Editing a nanobody against an archaeal DUF424 family protein

Target sequence: MVIVGDDMVAKVRVNMFPCENKTEIEVVSNSDGDFIITVVSSCAKAKKFIEGLNPLSLTDLSNKSESKIFKKFIESDMSANCLVLSGVLTAGWVEAGMIARSMAKKGVPLSIEFIE

Starting nanobody (VHH) sequence: QVQLQESGGGLVQAGGSLRLSCAASGSISSMNFIGWYRQAPGKLRELVAAITSYGRIHYADSVKGRFTISRDNAKNTVYLQMNSLKAEDTAVYYCNAKLSNDDYFADYWGQGTQVTVSS

Co-folded model of the target and the binder:
Amino acid sequence: MVIVGDDMVAKVRVNMFPCENKTEIEVVSNSDGDFIITVVSSCAKAKKFIEGLNPLSLTDLSNKSESKIFKKFIESDMSANCLVLSGVLTAGWVEAGMIARSMAKKGVPLSIEFIE
Amino acid sequence: QVQLQESGGGLVQAGGSLRLSCAASGSISSMNFIGWYRQAPGKLRELVAAITSYGRIHYADSVKGRFTISRDNAKNTVYLQMNSLKAEDTAVYYCNAKLSNDDYFADYWGQGTQVTVSS
Repeated sequence: MVIVGDDMVAKVRVNMFPCENKTEIEVVSNSDGDFIITVVSSCAKAKKFIEGLNPLSLTDLSNKSESKIFKKFIESDMSANCLVLSGVLTAGWVEAGMIARSMAKKGVPLSIEFIE
Repeated sequence: QVQLQESGGGLVQAGGSLRLSCAASGSISSMNFIGWYRQAPGKLRELVAAITSYGRIHYADSVKGRFTISRDNAKNTVYLQMNSLKAEDTAVYYCNAKLSNDDYFADYWGQGTQVTVSS
């Protein structure tokens, strides 16, 4: 593994209960400063939501009101509480440098837990 | 804990220039993201310009070629040079900084500085 800079790929896995679908989201930047998403998912709705988002800009990751990520999520058949939206943003934030790659490398999940 | 304070706002005629400053109470060299946002009355806050930890600089399409973001790590200050100002640039301008490391994430905002562009 190259040790200079950010050689880890910004990749997250979204696990959903009760539907049990799994979605893996990877974001890489290109030389133009755009962000490119790839997805592997057991959920057709998640794949449809993510298809056609590329390329993303920093505005799409940072500015909720003008983000095509949020716009497409609102127009989609995705459940409003589906964590795939947060997965796209989180992987994008790692690639954009807004979340440290060292934090991502620890592998600690972001989660919502039902509690009594 | 980092505090951000914007300054340099004011009234300027269309076509004029202003330089905004964002002074940080801590080191900005460690920040993962530093950006300027603006919010006009009745509108949502929008990103204007940003510098990320990878050295990437981003501008909103509406300000490209007119605005320049820069930073001075020795002074812990981020600047927004605004040239060729238009009435549409009238807004409160906010500084934002994000710090992230192995175990910590924080998202800091300043209080804002008013920019008013008169015709």

The site on this DUF424 family protein took in a helical patch around Leu58, Thr59 and Ser62, the loop residues Ser65 and Glu66, a strand bearing Phe35, and the helices and loop from Trp93 to Lys106. The nanobody met it with all three CDR loops and part of its framework. Residues are numbered sequentially along each chain, without an antibody numbering scheme.

All structures, and all judgments of whether binding rose, fell or held, were computed rather than measured. Each step was compared with the parent sequence, the best design up to that point.

Step 1 combined F33I in CDR1 with S53G in CDR2, and predicted affinity fell sharply. The binder's Phe33 had rested against target Leu58 and Met98, while its Ser53 only grazed target Gly97. The variant could not be placed on the target with confidence. Isoleucine may have been too short to replace the ring, or glycine may have loosened CDR2, but the two effects could not be separated.

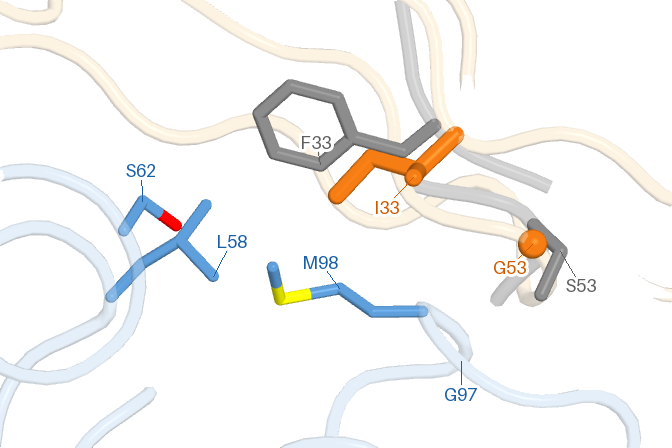
F33I and S53G near target Leu58, Ser62, Gly97 and Met98, with old side chains in gray, new ones in orange and target residues in blue. These views use one predicted model apiece and draw its polar contacts as dashes; the text counts only contacts that most of the models share.

Step 2, Y104W in CDR3, was predicted to be harmful. The binder's Tyr104 had made only glancing contact with target Met103, and the tryptophan variant had no reliable pose. So faint a contact did not explain the loss.

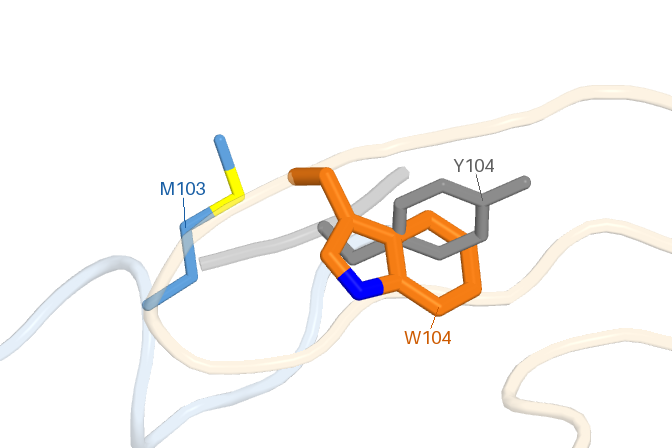
Y104W beside target Met103.

Step 3 paired Y54F in CDR2 with K98R in CDR3, and the predicted effect was strongly negative. The binder's Tyr54 had lain against target Ala96 and Gly97 and hydrogen-bonded to Arg101, while its Lys98 lay along target Trp93 and Met98. No dependable binding mode emerged. Phenylalanine lacks the tyrosine hydroxyl and arginine has a broader tip than lysine, so either conservative edit could have mattered.

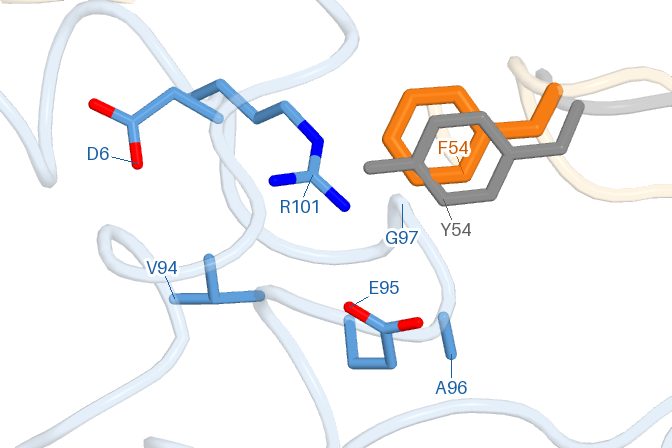
Y54F among target Glu95, Ala96, Gly97 and Arg101.

Step 4 introduced D102Y in CDR3, making the nanobody less likely to bind, by the model. The binder's Asp102 had touched target Ser102, and the variant's position was left uncertain. A bulky, neutral ring may have been a poor match for this polar spot near target Lys106.

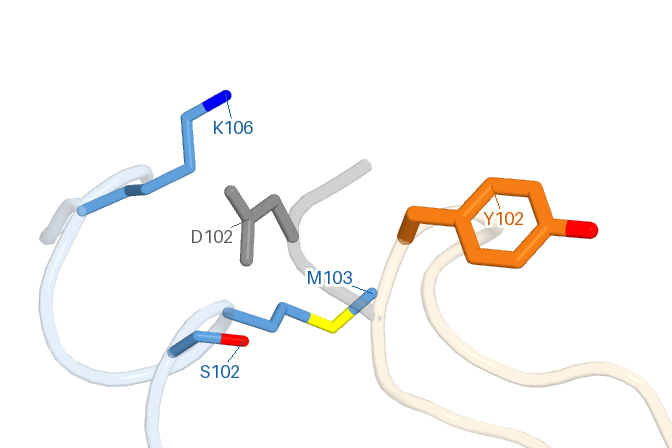
D102Y, laid onto the parent's pose, near target Ser102, Met103 and Lys106.

In step 5, Y54G in CDR2 and D103G in CDR3 were together predicted to be very harmful. The edits removed the binder's Tyr54 ring from target Ala96, Gly97 and Arg101, and the carboxylate through which its Asp103 formed a salt bridge with target Lys106. No convincing complex was obtained. Glycine could replace neither interaction and probably made both loops more flexible.

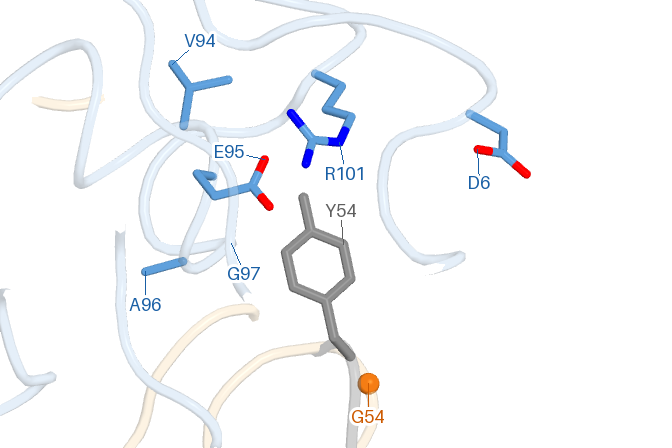
Y54G near target Glu95, Ala96, Gly97 and Arg101.

Step 6, H58Y in CDR2, left predicted affinity about level. The binder's His58 had leaned on target Leu58 and hydrogen-bonded to Thr59. Tyrosine did both and also packed against Thr59, while the binder's Ser53 gained a hydrogen bond to the target's Gly97 backbone. Either polar ring seemed able to do the job, and the parent sequence kept histidine.

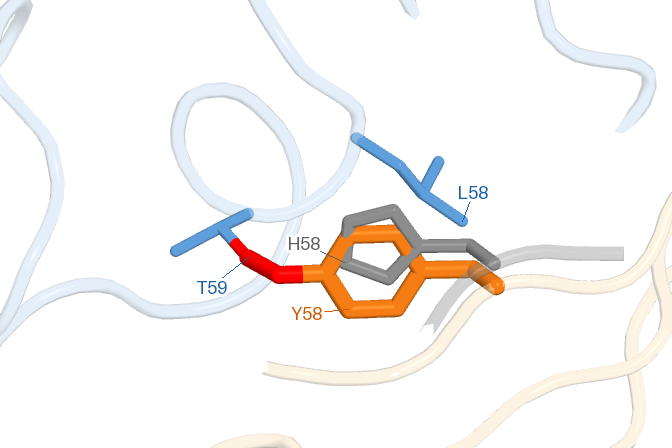
H58Y against target Leu58 and Thr59.

Step 7 joined S53G in CDR2 to F105N in CDR3, and predicted affinity fell. The binder's Ser53 had been at the fringe of target Gly97, whereas its Phe105 sat against target Trp93. The variant had no trustworthy pose. Exchanging an aromatic partner of tryptophan for a small polar amide was a plausible cause, although the glycine could also have contributed.

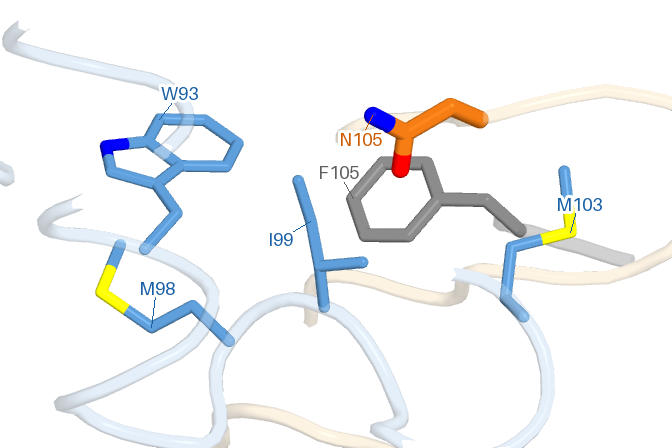
F105N near target Trp93, Met98, Ile99 and Met103.

With R56K in CDR2 and S100K in CDR3, step 8 gave a design far less likely to bind, by the model. The binder's Arg56 had packed against target Phe35. Its Ser100 had nestled against target Ile99 and Ala100, hydrogen-bonding to the Ala100 backbone. The new complex could not be modelled confidently. A long, charged lysine may not have fitted where serine did, but R56K was not tested separately.

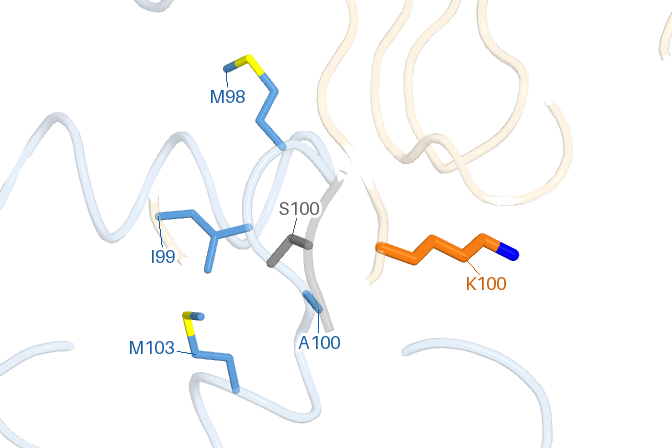
S100K, laid onto the parent's pose, near target Met98, Ile99, Ala100 and Met103.

Step 9 made the single edit F33W in CDR1, with a negative predicted effect. The binder's Phe33 had sat between target Leu58 and Met98, and with tryptophan no clear pose was found. Taken with step 1, this suggested a space suited to phenylalanine's size and shape, although only the larger replacement had been tried alone.

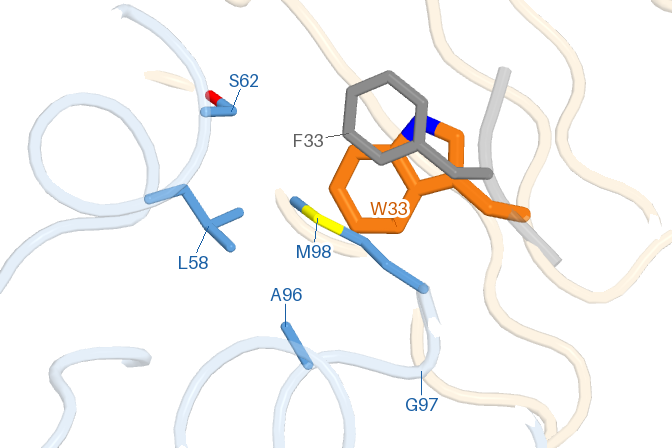
F33W among target Leu58, Ser62, Ala96, Gly97 and Met98.

Step 10 brought together N32L in CDR1 and Y54S in CDR2, and predicted affinity dropped steeply. The binder's Asn32 had touched target Met98, and no reliable pose showed whether leucine could do the same. Serine was probably too short to reproduce the contacts of the binder's Tyr54 with target Ala96, Gly97 and Arg101. Every replacement of Tyr54 so far had come with another edit, so the tyrosine had not been shown to be essential.

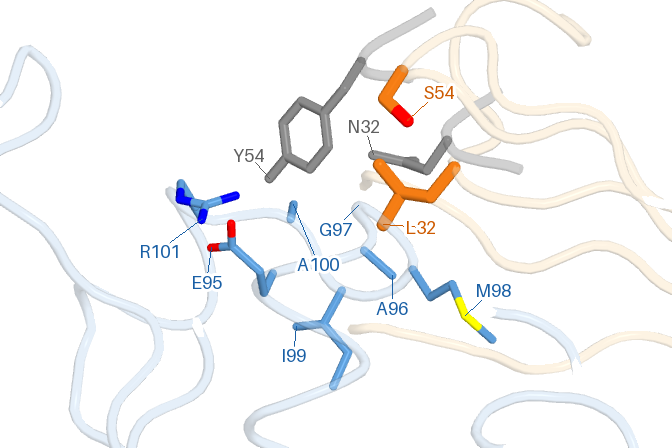
Y54S and N32L along the target stretch from Glu95 to Arg101.

Step 11 combined R56F in CDR2 with D102E in CDR3, and predicted affinity rose greatly. Where the binder's Arg56 had packed only on target Phe35, Phe56 also reached Ser29, Gly33 and Ala96. A flat, nonpolar ring plausibly suited this surface of small residues around an aromatic one. The binder's Glu102 kept the contact with target Ser102, added a backbone hydrogen bond to it and reached Lys106, whose positive charge would be expected to favor an acid.

Elsewhere, the binder's Phe33 shifted from target Leu58 to Ser62, its Thr52 met target Leu58, and its Ser53 hydrogen-bonded to the target's Gly97 backbone. The gain could not be assigned to either edit alone. Both were carried forward in the new parent sequence.

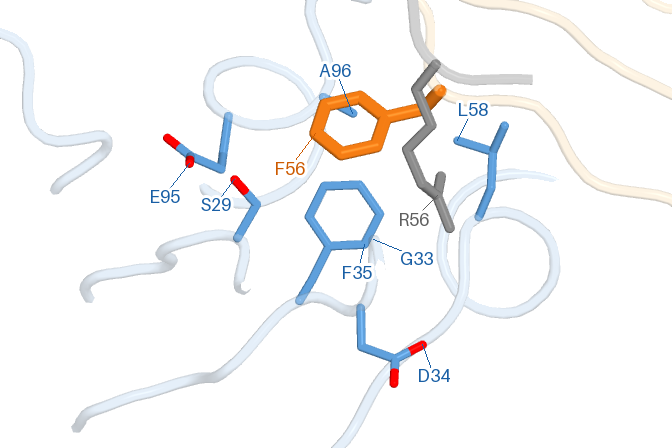
R56F against target Ser29, Gly33, Phe35 and Ala96.

Step 12, Y54R in CDR2, was predicted to be helpful. In the parent sequence, the binder's Tyr54 had packed against target Glu95, Ala96, Gly97 and Arg101 and hydrogen-bonded to Arg101. Arginine gave up Arg101 but stayed against Ala96 and Gly97, and it formed both a salt bridge with Glu95 and a hydrogen bond to that residue's backbone. The position appeared to reward a long side chain with a polar tip, which phenylalanine, glycine and serine had not offered, and a complementary charge seemed better still. Arg54 joined the parent sequence.

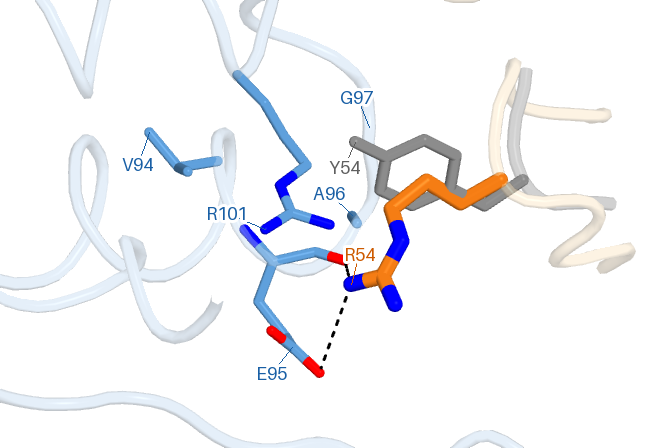
Y54R beside target Glu95, Ala96, Gly97 and Arg101.

Step 13 tried K98I in CDR3, which was predicted to be harmless but brought no clear gain. The binder's Lys98 had packed against target Trp93 and Met98, and isoleucine retained only Trp93. This suggested that lysine contributed mainly through its hydrocarbon stem and that its charge was dispensable. The parent sequence kept lysine.

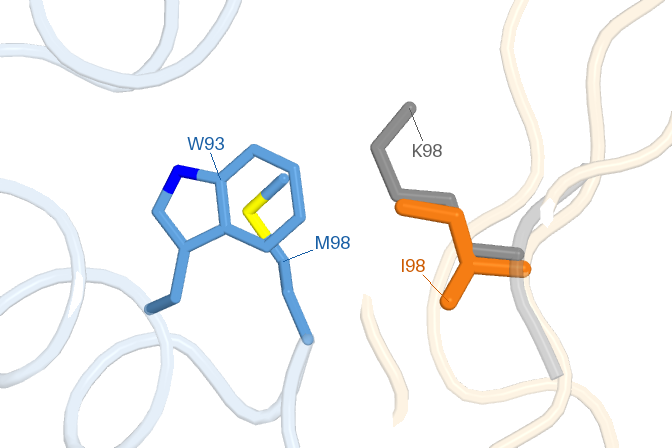
K98I next to target Trp93 and Met98.

In step 14, F56L in CDR2 and F105L in CDR3 had a strongly negative predicted effect. The binder's Leu56 still touched target Phe35 but no longer reached Ser29, Gly33 or Ala96. Its Leu105 left target Trp93 for Ile99 and Met103. CDR2 also lost the hydrogen bond from Ser53 to target Gly97, and the packing of Arg54 on target Ala96 and of His58 on target Thr59. New contacts from the binder's Phe33 to target Leu58 and from its Tyr37 to target Asn63 did not compensate. Hydrophobicity alone seemed insufficient to replace at least one of the rings.

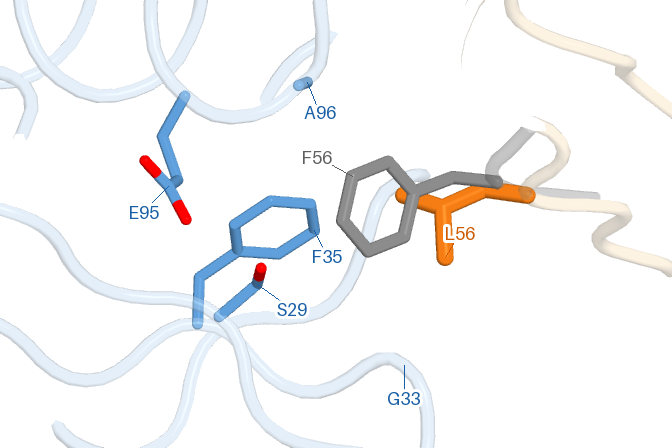
F56L near target Ser29, Gly33, Phe35 and Ala96.

Step 15, I34L in CDR1 with A106G in CDR3, left the design about as likely to bind, by the model. Neither binder position made steady contact with the target before or after, which was consistent with the neutral result. The binder's Arg54 gained some packing against target Glu95, but the parent sequence stayed as it was.

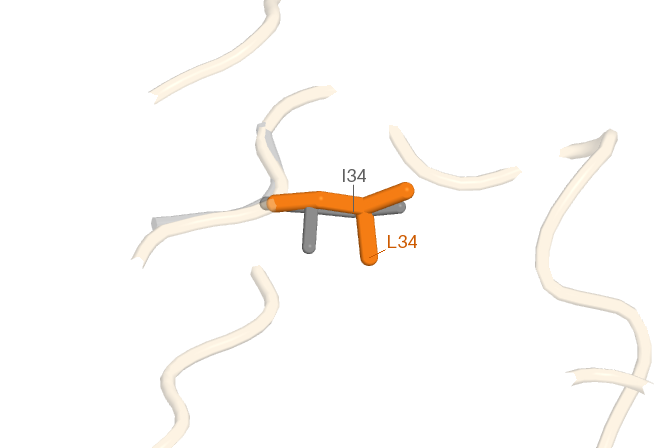
I34L, with no target residue close enough to be drawn.

Step 16 made K98D and S100A, both in CDR3, and predicted affinity fell sharply. The variant could not be positioned with any certainty. At binder position 98, aspartate offered little nonpolar surface for target Trp93 and Met98, unlike lysine or the tolerated isoleucine. At position 100, alanine lacked the hydroxyl with which serine could bond to the target's Ala100 backbone. Either loss, or both, could have been responsible.

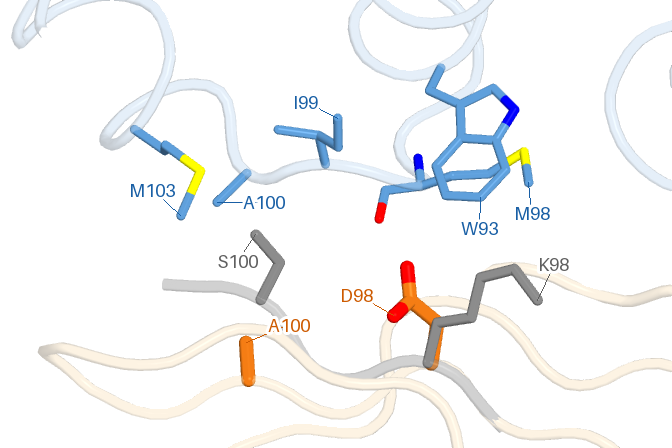
K98D and S100A, laid onto the parent's pose, near target Trp93, Met98, Ile99 and Ala100.

The best design overall came from step 12 and carried Y54R, R56F and D102E. It was far more likely to bind than the starting nanobody, by the model, although its predicted interface was only moderately confident.

Final sequence: QVQLQESGGGLVQAGGSLRLSCAASGSISSMNFIGWYRQAPGKLRELVAAITSRGFIHYADSVKGRFTISRDNAKNTVYLQMNSLKAEDTAVYYCNAKLSNEDYFADYWGQGTQVTVSS

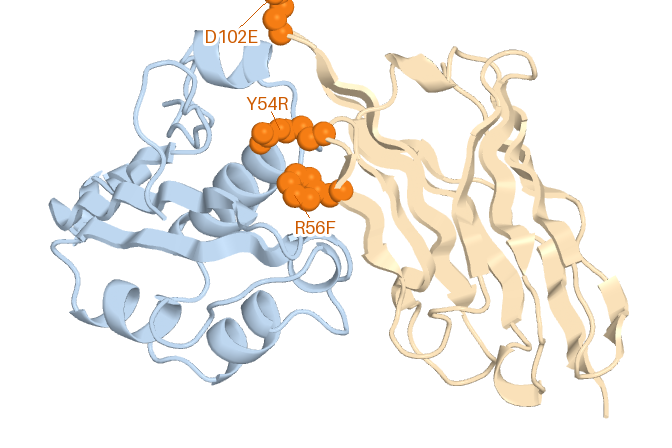
The whole final complex, with the target in pale blue, the binder in pale orange and the side chains that differ from the start as orange spheres.

The predictions favored a binder whose CDR2 presented a flat aromatic ring at position 56 to the surface around target Phe35, a long positive side chain at 54 to target Glu95, and a polar ring at 58 to target Leu58 and Thr59. In CDR1, they favored phenylalanine at 33 against target Met98. The binder's Asn32, Thr52 and Ser53 supported these contacts with hydrogen bonds to the target backbone at Ala96 and Gly97.

In CDR3, the favored pattern was a hydrocarbon stem at 98 and an aromatic ring at 105 against target Trp93, a small hydroxyl side chain at 100 for the target's Ala100 backbone, and acids at 102 and 103 near target Ser102 and Lys106. Single edits argued against tryptophan at binder positions 33 and 104 and tyrosine at 102. Paired edits, with less certainty about the individual residues, argued against shrinking the rings at 33, 56 and 105, putting a short side chain at 54, placing an acid at 98, or giving up Ser100 or Asp103.